The target is a DUF2188 domain-containing protein from unclassified Caudoviricetes.

Target sequence: MEHLYISMTPKQQWNVMRHDHDINPVTSKPEVVAQCVCTTSQPLSDEALQELRQKYNDPDMWVVTETVYQ

Starting minibinder sequence: SEERRRLVRRIAAAQERAFENTIKPLARRLGMTGEDAYYASRGMLRRVISEFAEQYGLSLDEQIEIRSILQHIFFKASPRFYRFIQELEQ

The two are predicted to dock like this:
Amino acid sequence: MEHLYISMTPKQQWNVMRHDHDINPVTSKPEVVAQCVCTTSQPLSDEALQELRQKYNDPDMWVVTETVYQ
Amino acid sequence: SEERRRLVRRIAAAQERAFENTIKPLARRLGMTGEDAYYASRGMLRRVISEFAEQYGLSLDEQIEIRSILQHIFFKASPRFYRFIQELEQ
């Protein structure tokens, strides 16, 4: 299987988010949602984030920290 | 590449299992709204892809491409997902 065992150890990861436009399937209306574009296991430097913003032409990308159990 | 397509299919299969074995039963048992199930499904896909990205050591560029493909498949091009969401609203 994709993972053979689950650890109870908490780990942090950094999710790079952007705004995306989607159709809400319940309301059938356009909405702006937060979309995760990538994750890292180490904090992103300011330079790395700026490189992503430039590469994908999205100056408003932001980072959210998430705790996961592995 | 063919390796990339195989990985995408494996992640998609894992998400399908999570949807069928976790999201649907939980949504039904707890009386979740369709919106709750939609947002839960988006969160599950984010986490499933993150597990594979760590396991396979995917670069940031690889993650961006794979997440874009899978988000399209499950949230813009999945009749089964939308049928279930509508079921919850009835």

All structures and all effects on binding described here are computed rather than measured.

The first step pairs S50N with D61V in the binder and is predicted to be severely damaging. S50, on helix 2, hydrogen-bonds to target T39, while D61, on helix 3, forms a salt bridge with target K55 and a hydrogen bond with Y56. Valine can make neither of the aspartate's bonds, but the variant has no reliable modelled pose, and either replacement could be responsible.

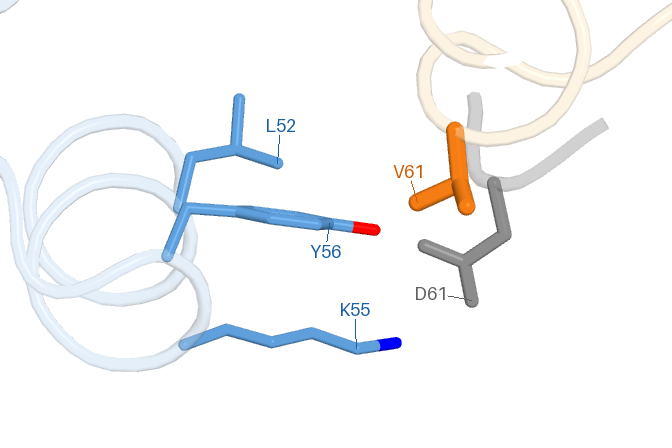
D61V overlaid on the earlier pose, with the old side chain gray, the new one orange and target L52, K55 and Y56 blue. The close-ups each come from a single predicted structure, whose polar contacts are dashed; the text follows the consensus of the predictions, so the two can differ.

I85L, on helix 4, is predicted to be tolerated, with no clear change. Isoleucine rests against target P25, and leucine reaches both P25 and V26. This nonpolar stretch of loop appears to accept either shape, and the starting sequence remains the working design.

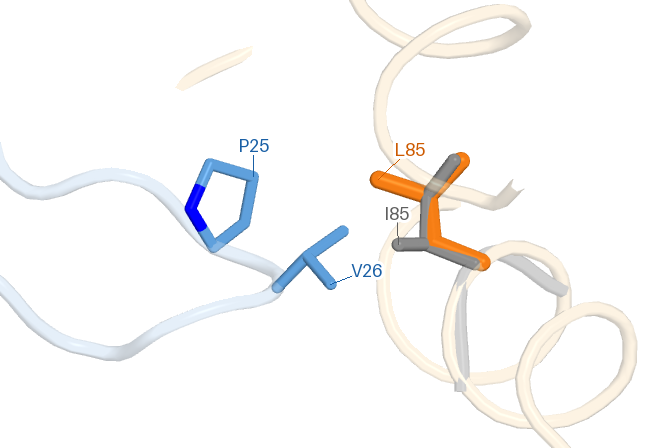
I85L beside target P25 and V26.

Combining R42I with H72G is predicted to be highly damaging. Isoleucine cannot keep the salt bridge from binder R42 to target D22. Binder H72 has no stable target contact, although glycine could weaken helix 3. The complex is too uncertain to separate these effects.

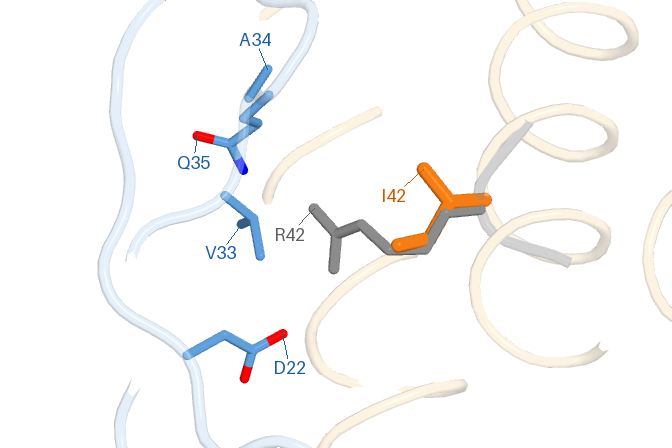
R42I on the earlier pose, near target D22, V33 and Q35.

For E51A with I64L, the predicted effect is again severely damaging. Binder E51 makes no lasting contact, whereas I64 lies against target V37 and Y56. Leucine is similarly hydrophobic but branches differently and may fit this patch poorly. With no dependable pose, an indirect effect of A51 is also possible.

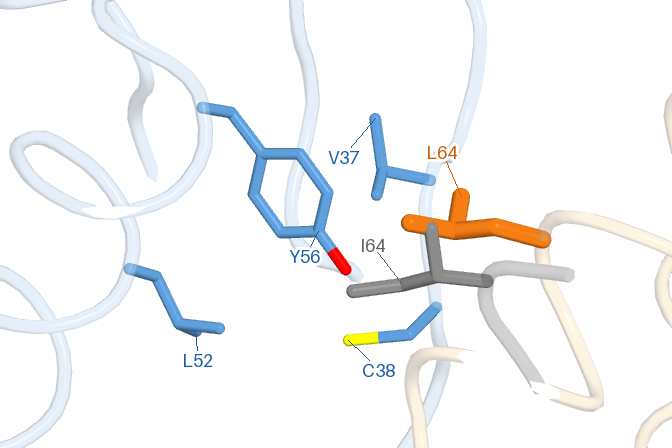
I64L among target V37, C38, L52 and Y56.

E35S and R42I, both on helix 2, are together predicted to be strongly damaging. Binder E35 hydrogen-bonds to target N24 and touches V26. Serine may be too short to do the same, and isoleucine removes the charge facing target D22, but no convincing complex emerges to confirm either explanation.

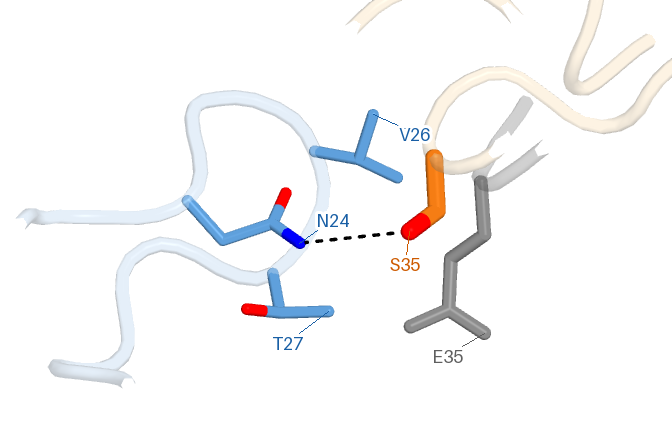
E35S near target N24, V26 and T27.

The next step, Q71K with Y82R, is predicted to be advantageous, and both replacements enter the working design. On helix 3, Q71 hydrogen-bonds to target Q35 and the backbone of C36; K71 instead forms salt bridges with target D20 and D22. On helix 4, R82 gives up the tyrosine's contact with target P25. Binder Y38 and R42 both release D22, while K76 gains a hydrogen bond to the backbone of target I23. Lysine's match to the acidic pair plausibly explains the gain, though neither replacement is tested alone.

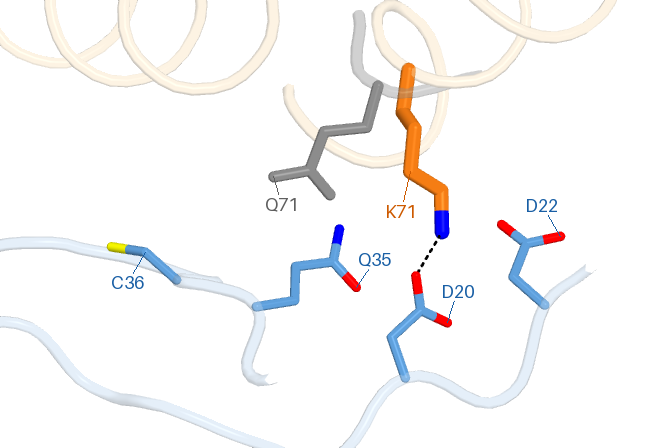
Q71K with target D20, D22, Q35 and C36.

On its own, Y38R is predicted to be severely damaging. The helix 2 tyrosine lies against target P25 and V26, and with arginine the binder can no longer be placed reliably. A flexible, charged side chain is probably a poor substitute for a ring against this nonpolar loop.

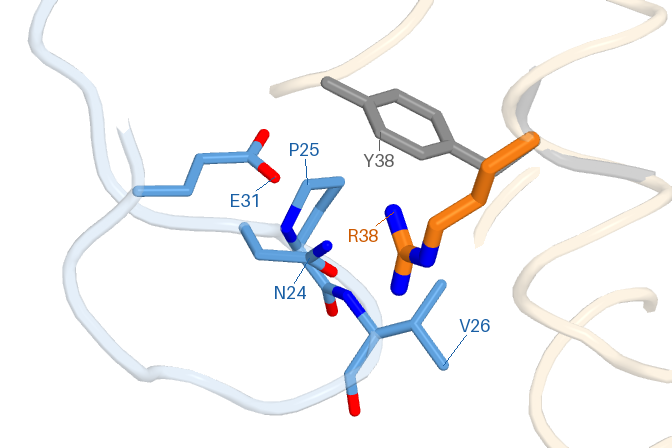
Y38R on the earlier pose, near target N24, P25, V26 and E31.

R42I alone is predicted to be tolerated, leaving binding about level, and is not carried forward. In the working design, R42 merely leans on target V33, so there may be little to lose. Isoleucine grazes target Q35, and binder R67 gains a salt bridge with target D20, which may compensate.

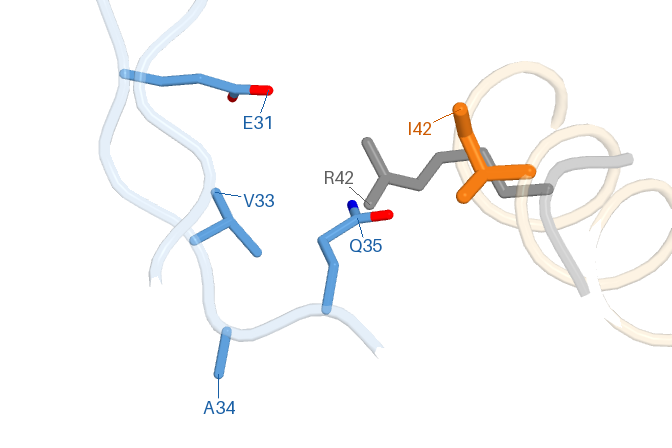
R42I beside target E31, V33 and Q35.

When Y38R accompanies R42I, the pair is predicted to be highly damaging. The ring against target P25 and V26 is gone, and no trustworthy pose remains. The two single replacements point to Y38R as the main cause.

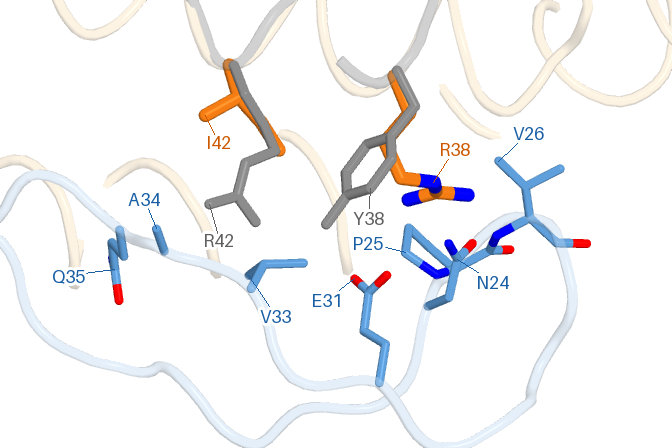
Y38R and R42I on the earlier pose, near target P25, V26, V33 and Q35.

Y38F with R67K is predicted to be strongly damaging. Phenylalanine keeps the ring that meets target P25 and V26 but lacks the hydroxyl. Lysine lacks the reach and flat guanidinium group of R67, which lies along target C36 and V37. Both changes are conservative, yet the binder finds no settled placement, and their shares of the loss are unknown.

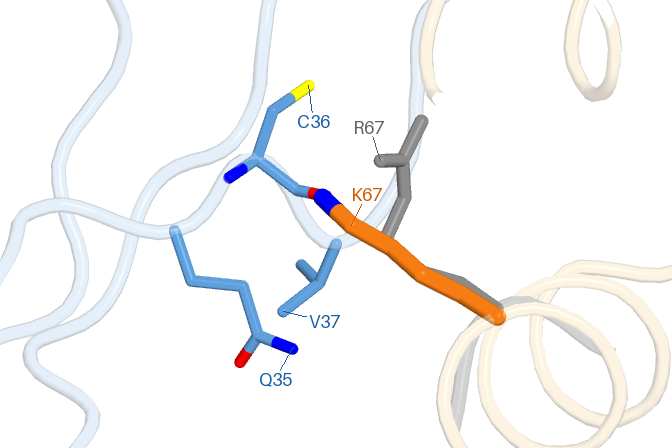
R67K alongside target Q35, C36 and V37.

Pairing Y38R with F81Y is likewise predicted to be severely damaging. Binder F81, on helix 4, only brushes target P25, and the variant's pose is unresolved. An added hydroxyl there evidently cannot offset losing the ring at binder position 38.

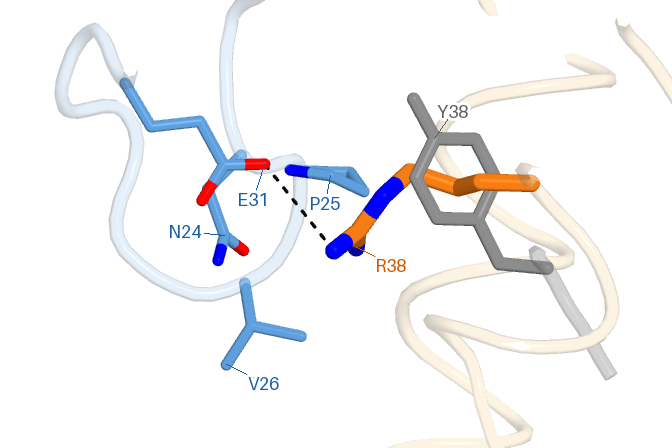
Y38R with target N24, P25, V26 and E31.

S68E with I85L is predicted to be strongly advantageous, and the working design takes both. L85 spans target P25 and V26, where isoleucine now meets only V26. On helix 3, S68 has no steady partner, and E68 sits near target D20, a normally unfavorable pairing of like charges. Binder R42, however, gains a salt bridge with D20. Since I85L alone was neutral in the starting design, E68 may contribute, perhaps by orienting nearby basic side chains, but the contacts do not fully explain so large a gain.

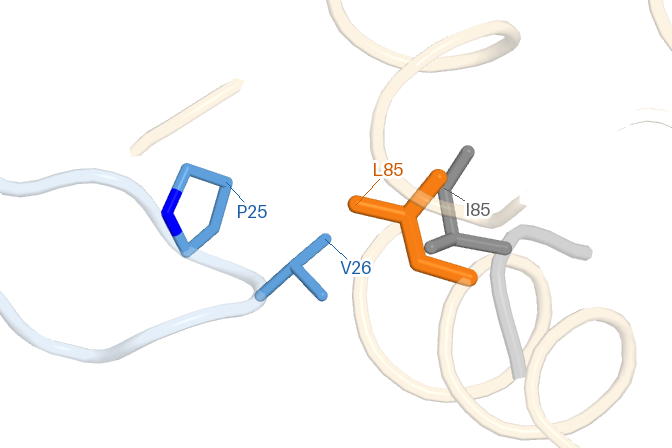
I85L against target P25 and V26.

Together, G34N and D61N are predicted to be highly damaging. On helix 2, N34 makes fuller contact with target V26 than glycine does, while binder L85 and E89 lose theirs. N61 still touches target K55 but loses the salt bridge and the hydrogen bond to Y56. The missing charge, crowding at the loop, or both could be responsible.

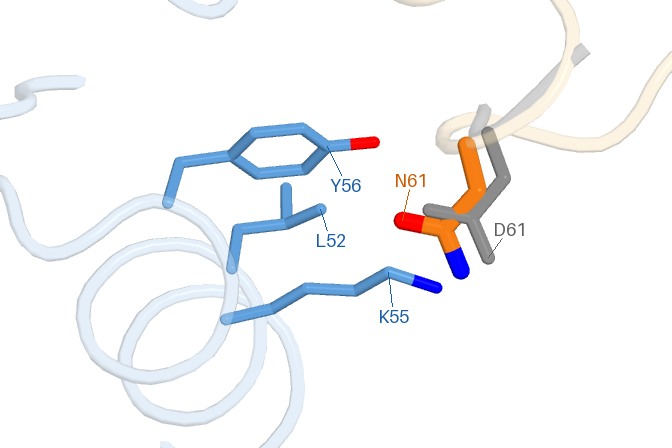
D61N near target L52, K55 and Y56.

The prediction for G34A with R42A is also severely damaging. By now binder R42 bridges to target D20 and D22 and hydrogen-bonds to Q35, so it may matter more than when isoleucine was tolerated. Alternatively, even a methyl group at binder position 34 may crowd target V26. The pose is too uncertain to decide.

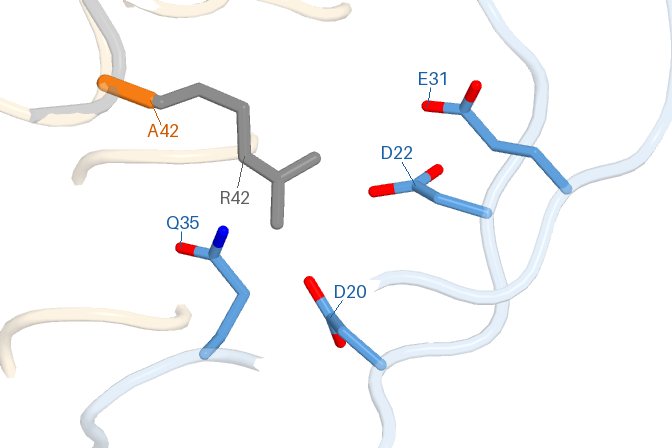
R42A on the earlier pose, near target D20, D22 and Q35.

Y39H with Q63F is predicted to be strongly damaging. Binder Y39 hydrogen-bonds to target N24 and E31, while binder Q63 rests on target C38 and bonds to the backbone of T39. Histidine has a shorter reach and the phenylalanine side chain cannot hydrogen-bond, so either could account for the lack of a credible complex.

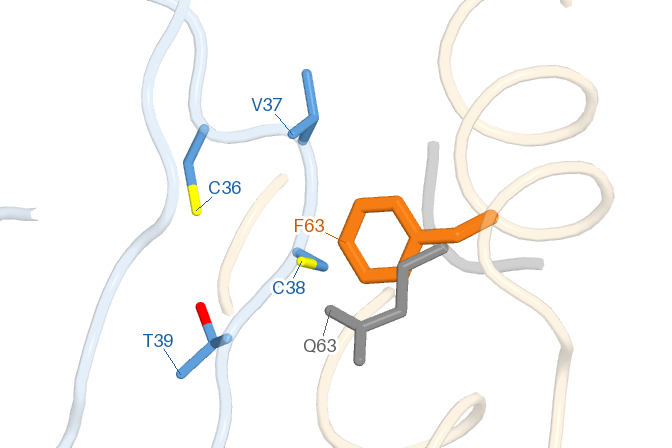
Q63F beside target C36, V37, C38 and T39.

Introducing G34W and E54T is predicted to be severely damaging. Binder E54 has no persistent contact in the working design, while G34 skims target V26. A clash between tryptophan and the loop is plausible, although it remains an inference without a reliable pose.

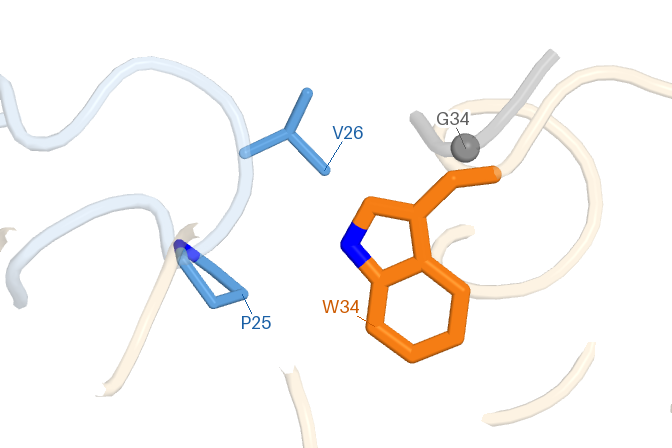
G34W on the earlier pose, near target P25 and V26.

The charge reversal E35K is predicted to be damaging. Glutamate hydrogen-bonds to target N24 and sits against V26; lysine loses the bond and scarcely reaches the valine. A positive charge might seem suited to nearby target E31, but no salt bridge forms, and the glutamate's loop contacts appear to count for more.

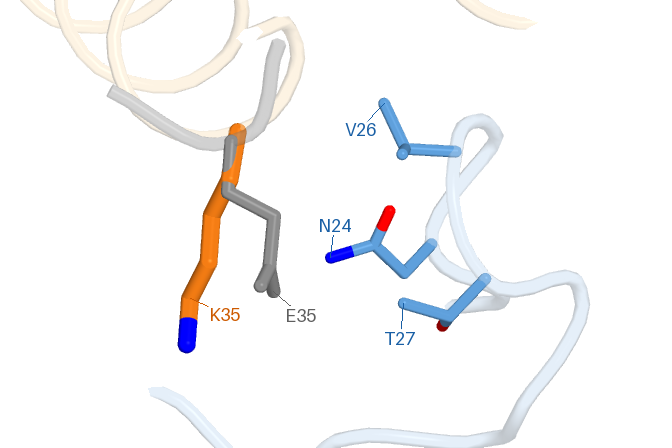
E35K with target N24, V26 and T27.

Y38L combined with L60I is predicted to be highly damaging. L38 retains contact with target P25, and I60, on helix 3, keeps target C38 while exchanging T40 for L52. Polar contacts also rearrange: binder Y39 loses its bond to target E31, and binder R42 trades target D20 for E31. Altered packing may shift the helices, but other bonds are gained, and the contacts offer no simple explanation.

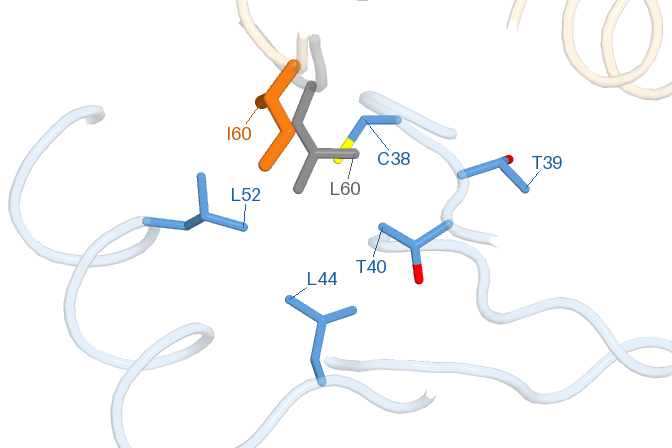
L60I among target C38, T40, L44 and L52.

R46M, on helix 2, is predicted to be advantageous and joins the working design. Arginine touches target C36 and forms a salt bridge with E66. Methionine gives up that bridge but lies along target C36, V37 and C38, suggesting that this largely nonpolar strand is better served by a flexible hydrophobic side chain.

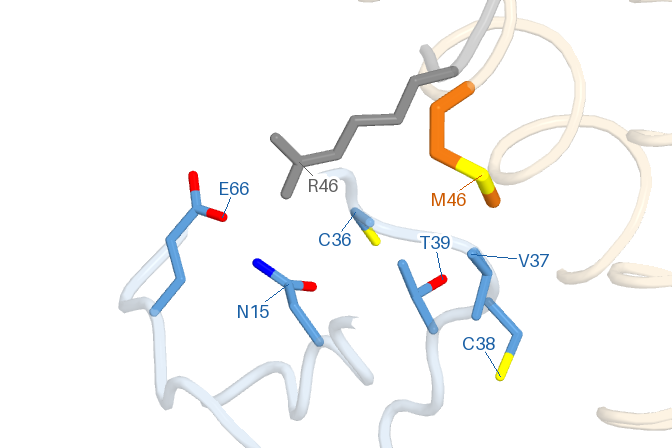
R46M with target C36, V37, C38 and E66.

The best design overall carries R46M, S68E, Q71K, Y82R and I85L. It is predicted to bind far better than the start, with a confidently modelled interface.

Final sequence: SEERRRLVRRIAAAQERAFENTIKPLARRLGMTGEDAYYASRGMLMRVISEFAEQYGLSLDEQIEIREILKHIFFKASPRFRRFLQELEQ

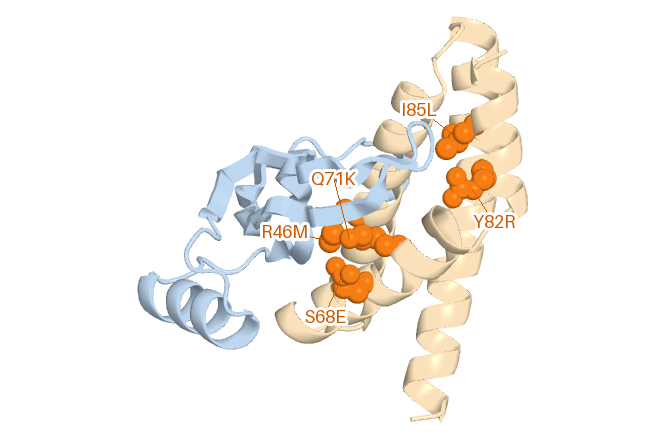
The final complex, with the target pale blue, the binder pale orange and side chains that differ from the start as orange spheres.

Against this target, the predictions favor basic side chains at binder positions 42, 67 and 71, facing the acidic patch of target D20 and D22, with E68 accepted alongside. They favor hydrophobic cover of target C36 to C38 by binder M46, L60 and I64, and of target P25 and V26 by binder Y38 and L85. Polar anchors complete the modelled interface: binder E35 and Y39 at target N24, binder Q63 at the backbone of target T39, and binder D61 at target K55 and Y56.

The clearest replacements to avoid in the binder are arginine at 38 and lysine at 35. Enlarging G34, neutralizing D61 and making even conservative exchanges at 60, 64 or 67 are also disfavored, although that evidence comes only from paired replacements.